Target, the protein-export protein SecB from a gammaproteobacterium: MADEQQPAFAAQRIYLKDVSYEAPNAPGIFLQEWEPEVNVEMDNSVTELDENGVYDVQLKITVTAKTGDHVAYIAEVVQGGIFLVTGFEEKDRLRLTGAVCPDTLYPYAREALSNLMTKGSFPPFLLTPVNFDYIYNKRLEDSEKTEAEPAASE

Starting design, a 92-residue minibinder: QGYSISVELFEFDGNGFPIASLEIFDDNNYDGFINIYQGPKPSNMREVVEEMRERLRERLERRSQGFSEEKREEMRERLEEKFDEILERLDQ

The site combines a SecB strand, E37 to N44, a helix bearing I135, K138 and R139, and a loop containing F125 and T128. The binder's third strand pairs with the SecB strand through backbone hydrogen bonds, while its first two strands meet the helix and loop. Binder R55 and R59 form salt bridges with target E41 and D43.

All structures and effects on binding described here are computer predictions, not laboratory measurements. Each trial mutates the incumbent, the best design so far, and is compared with it.

## Trial 1: The pairing strand

The binder's third strand changes G to N at position 32 and N to K at position 35. G32 pairs with the backbone of target N44, and N35 hydrogen-bonds to target N39 and V40.

Predicted binding is stronger, and this becomes the incumbent. N32 keeps the backbone bond, while K35 packs against target E41 and forms a salt bridge. Charge pairing may help, though neither mutation is tested alone.

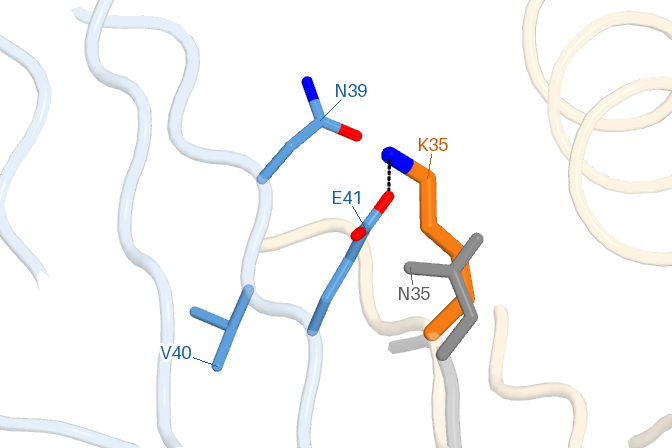
N to K at binder position 35 beside target N39, V40 and E41, with the old side chain gray, the new one orange and target residues blue. Each close-up shows one of several predicted models, with close polar atoms joined by dashes; some don't hold up in repeat predictions, and the text doesn't count them.

## Trial 2: Strands one and three

The mutations are S to Q at position 4, E to S at 8, N to G at 32 and K to N at 35. Binder S4 rests on target R139, E8 pairs with K138, N32 bonds to N44, and K35 pairs with E41.

Predicted binding is about the same, so the incumbent stays. Both salt bridges vanish and Q4 only grazes R139, while N35 recovers its hydrogen bonds. Neither bridge appears indispensable, which tempers the explanation for trial 1.

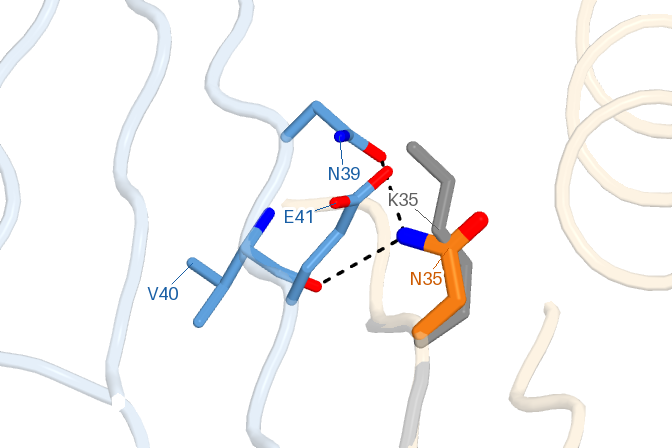
K to N at binder position 35, near target N39, V40 and E41.

## Trial 3: The second strand

Here I changes to T at position 19 and F to Q at 25. Binder I19 has no lasting target contact, whereas F25 lies against target R139.

The modelled interface is essentially no better or worse, and the variant is set aside. Neither new residue holds a contact, but binder N32 gains a hydrogen bond to R139, possibly offsetting the lost ring.

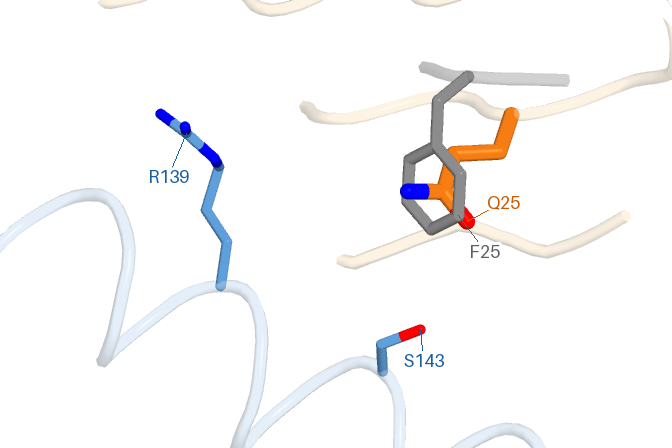
F to Q at binder position 25, near target R139 and S143.

## Trial 4: A ring and an acid

This trial changes F to S at position 17 and D to Q at 31. Binder F17 touches target T128, and D31 sits near the like-charged target D43.

Predicted binding hardly moves, and the incumbent remains. S17 loses the contact, and Q31 brushes target N44. Relieved repulsion may balance lost packing, or both may matter little.

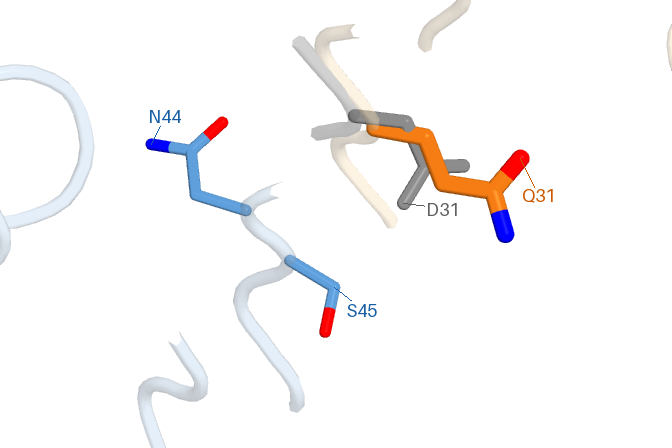
D to Q at binder position 31, near target N44 and S45.

## Trial 5: Positions 4 and 29

S becomes P at position 4, and N becomes F at 29. Binder S4 packs against target R139, while N29 skims V46 and T47.

The variant is far less likely to bind, by the model, and is rejected. It has no reliable placement from which to read contacts. Proline lacks a backbone NH and may disrupt the first strand, but the bulky F29 could also be responsible.

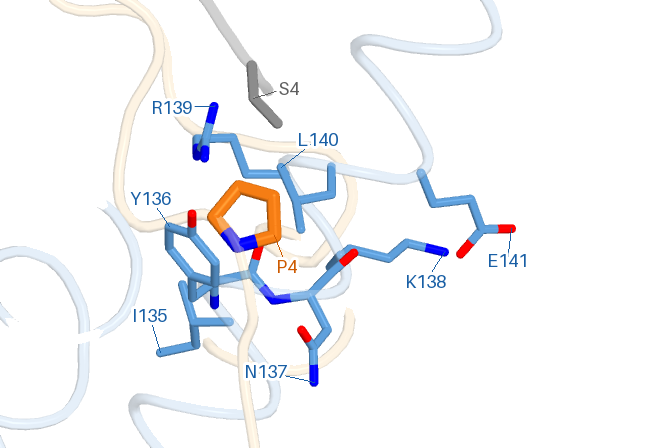
S to P at binder position 4, overlaid on the earlier design's pose, with target I135, K138 and R139.

## Trial 6: Positions 8 and 37

The mutations are E to K at position 8 and Y to Q at 37. Binder E8 forms a salt bridge with target K138, and Y37 lies against target E37.

Predicted binding is much weaker, with no dependable pose, and the incumbent stands. Serine at 8 was tolerated, so losing the bridge seems an insufficient cause. Repulsion between K8 and K138, or removal of the ring at 37, is more plausible.

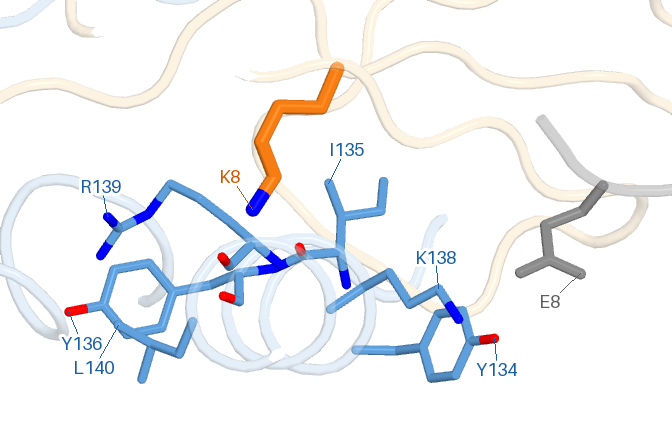
E to K at binder position 8, overlaid on the earlier design's pose, with target Y134, K138 and R139.

## Trial 7: Across two strands

The binder changes E to Y at position 23, N to T at 28, Y to F at 30 and F to R at 33. E23 pairs with target R139, and N28 grazes V46 to E48. Y30 contacts target V46 and G98, and F33 rests on E41.

The modelled interface deteriorates sharply, and the variant is discarded. Its placement is uncertain. Crowding near R139, loss of the tyrosine hydroxyl or a charge at 33 could each contribute.

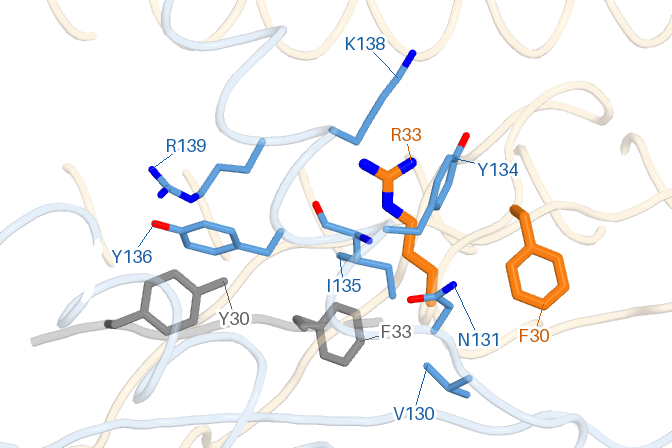
Y to F at binder position 30 and F to R at 33, overlaid on the earlier design's pose, with target Y134, I135, Y136 and R139.

## Trial 8: Positions 8 and 34

E changes to Q at position 8 and I to F at 34. Binder E8 pairs with target K138, and I34 bonds to the backbone of M42.

The pair is predicted to weaken binding and is dropped, again without a trustworthy pose. Since position 8 has tolerated a neutral residue, suspicion falls on F34, whose ring may be too large for the space beside target M42 and I135.

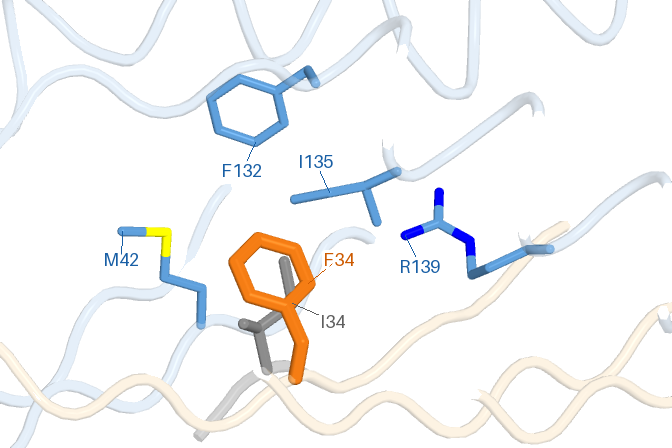
I to F at binder position 34, near target M42, F132, I135 and R139.

## Trial 9: Valines, threonine and leucine

The mutations are S to V at position 21, N to T at 29, F to L at 33 and Q to V at 38. Binder S21 and N29 lightly touch target I135 and V46, respectively, and F33 packs on E41. Q38 contacts target V38, F125 and T128.

Predicted binding is comparable, leaving the incumbent in place. V21 still only grazes I135, T29 loses contact, and L33 keeps the packing on E41. Binder V38 loses T128 but retains its backbone pairing and F125 contact, suggesting that glutamine's hydrogen bonds are dispensable.

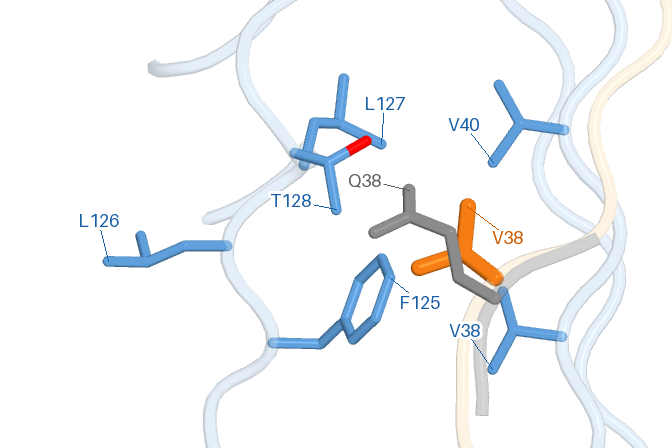
Q to V at binder position 38, near target V38, F125 and T128.

## Trial 10: Two added charges

S becomes E at position 6, and N becomes K at 15. Binder S6 just reaches target K138, while N15 makes no regular contact.

The variant is about as likely to bind, by the model, and is not kept. K15 stays out of contact, and E6 approaches the like-charged target D142, apparently at little cost.

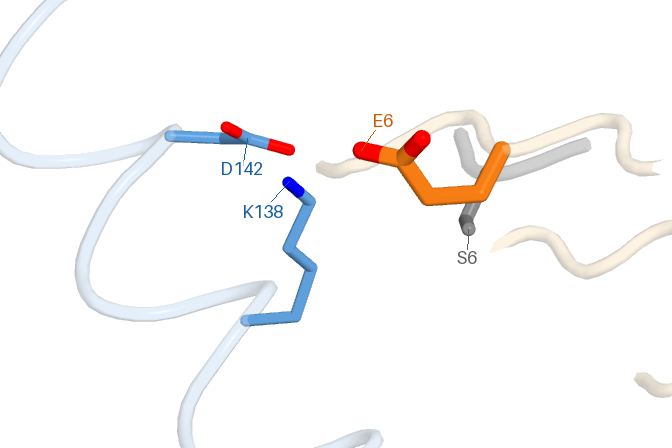
S to E at binder position 6, near target K138 and D142.

## Trial 11: Facing target R139

This trial changes E to A at position 23 and F to Q at 25. Both original residues pack against target R139, and E23 forms a salt bridge with it.

The modelled interface improves, and both mutations carry forward. A23 still touches R139, Q25 hydrogen-bonds to it, and binder Y30 gains packing on Y136 and R139. Q25 brought no gain in trial 3, with E23 present, so the smaller residue at 23 may let the arginine settle among new partners.

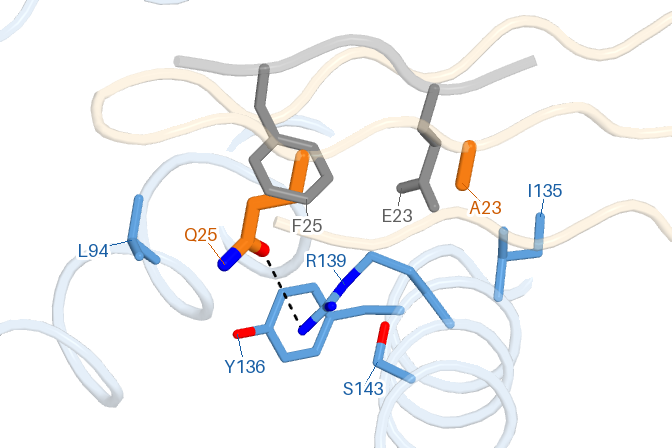
F to Q at binder position 25 and E to A at 23, near target L94, Y136 and R139.

## Trial 12: Positions 18 and 21

In the second strand, P changes to L at position 18 and S to T at 21. Binder P18 has no persistent contact, and S21 skims target I135.

Predicted binding is much stronger, giving a new incumbent. T21 packs against I135, and binder Q25 reaches target L94, while L18 remains out of contact. Threonine's methyl group may improve the fit, but valine brought no gain in trial 9. Removing proline may instead steady the strand; the contributions cannot be separated.

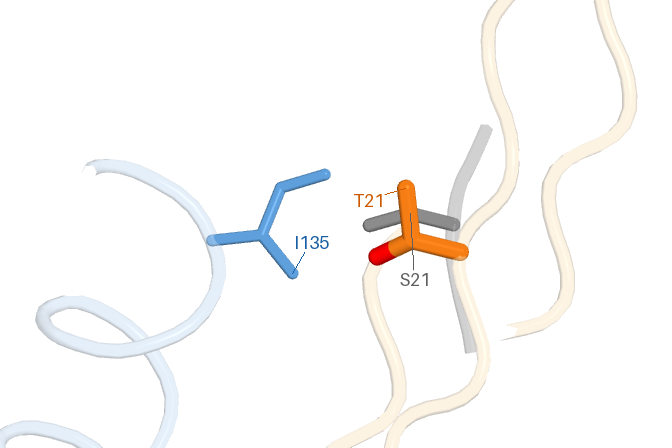
S to T at binder position 21, beside target I135.

## Trial 13: The terminus and a tyrosine

Q becomes N at position 1, and Y becomes F at 37. Binder Q1 has no steady partner, and Y37 rests on target E37.

Predicted binding is effectively unchanged, so the incumbent stays. N1 remains free and F37 preserves the packing, suggesting the hydroxyl is unnecessary.

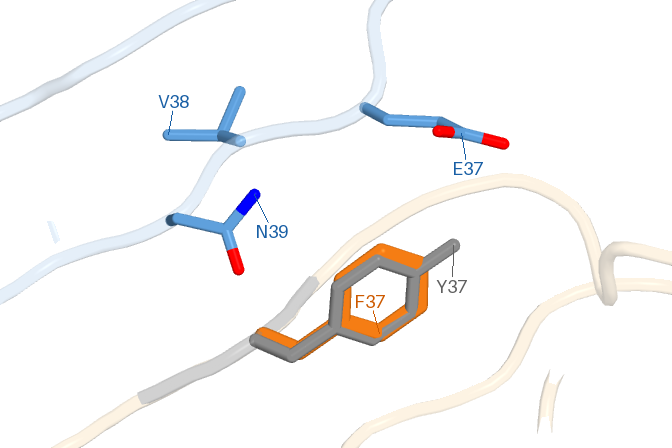
Y to F at binder position 37, near target E37, V38 and N39.

## Trial 14: Positions 8 and 38

The mutations are E to W at position 8 and Q to S at 38. Binder E8 pairs with target K138, while Q38 contacts target V38, F125 and T128.

The modelled interface holds level, and neither mutation is kept. W8 packs against target Y134, and S38 retains only the backbone pairing. The gain and loss may cancel, or both side chains may be secondary.

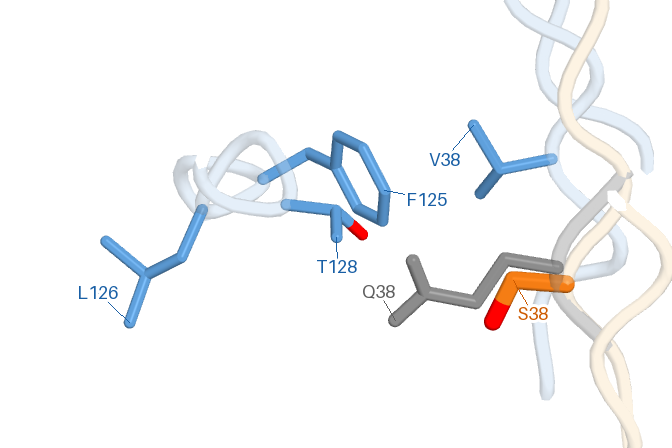
Q to S at binder position 38, near target V38, F125 and T128.

## Trial 15: Two loops

N changes to D at position 28 and P to S at 42. Binder N28 has a backbone hydrogen bond to target R93, and P42 makes no sustained contact.

The pair is predicted to strengthen binding and joins the incumbent. Yet D28 lies near the like-charged target E90, and S42 finds no partner, so local contacts do not explain the gain. Elsewhere, binder Y3, S4 and A23 engage target S143, D142 and R139, perhaps reflecting a shift toward the helix.

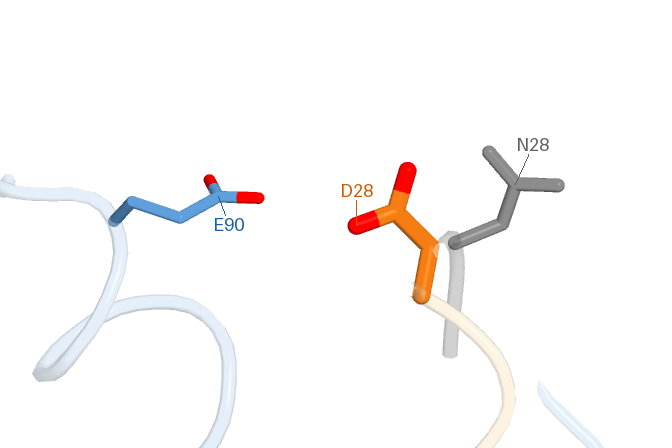
N to D at binder position 28, near target E90.

## Trial 16: Strands and helix

The mutations are S to E at position 6, A to S at 23, Y to F at 37 and R to I at 59. Binder S6 now lacks a steady contact, and A23 touches target R139. Y37 packs on and hydrogen-bonds to target E37, and R59 pairs with D43.

This variant is more likely to bind, by the model, and takes over. E6 forms a salt bridge with K138 despite nearby D142. S23 and F37 keep their packing, I59 leaves the interface, and binder Y30 hydrogen-bonds to the backbone of target Y136. The new bonds may help, but E6 and F37 each appeared earlier without benefit, so no single mutation earns the credit.

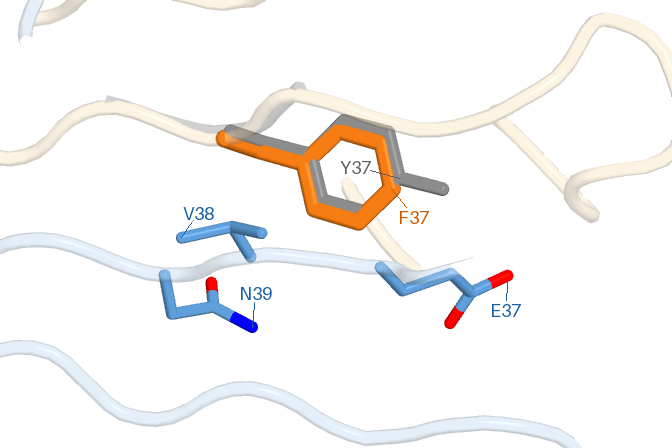
Y to F at binder position 37, beside target E37, V38 and N39.

## What SecB asks of a binder

The best design overall comes from trial 16 and retains mutations from trials 1, 11, 12 and 15. Its predicted binding is far stronger than the starting design's, and its interface is modelled with confidence.

Final design: QGYSIEVELFEFDGNGFLIATLSIQDDDNYDNFIKIFQGPKSSNMREVVEEMRERLREILERRSQGFSEEKREEMRERLEEKFDEILERLDQ

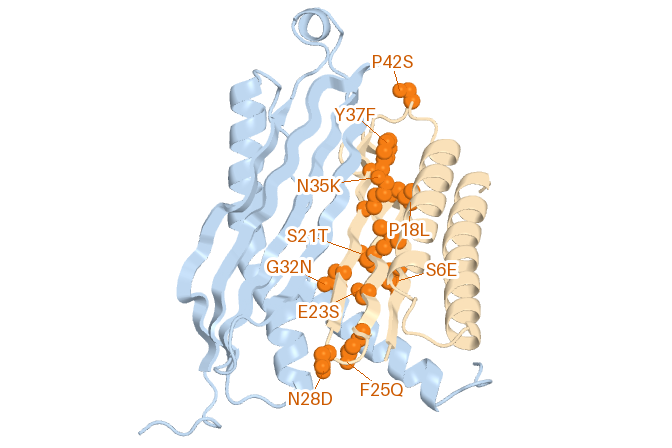
The final complex, with the target pale blue, the binder pale orange and side chains that differ from the start as orange spheres.

The predictions favor a binder strand whose positions 34, 36 and 38 pair with the backbone of target M42, V40 and V38. Along it, they favor isoleucine at 34 against target M42, F132 and I135, a hydrophobic residue at 33 and an aromatic ring at 37. Binder K35 and R55 complement target E41, although individual salt bridges often seem expendable. Position 38 tolerates smaller side chains.

Against the target helix, the favored arrangement is binder T21 on I135, a small residue at 23 with Q25 around R139, and Y30 against Y136 and R139. Binder E6 can pair with K138, and leucine is favored over proline at 18, at least alongside T21.

The predictions argue against proline at 4, lysine at 8 and phenylalanine at 34, and for caution with bulk at 23 or 29, arginine at 33, or loss of the hydroxyl at 30 or the ring at 37. Each of these appears only alongside other mutations, so each warning remains an inference.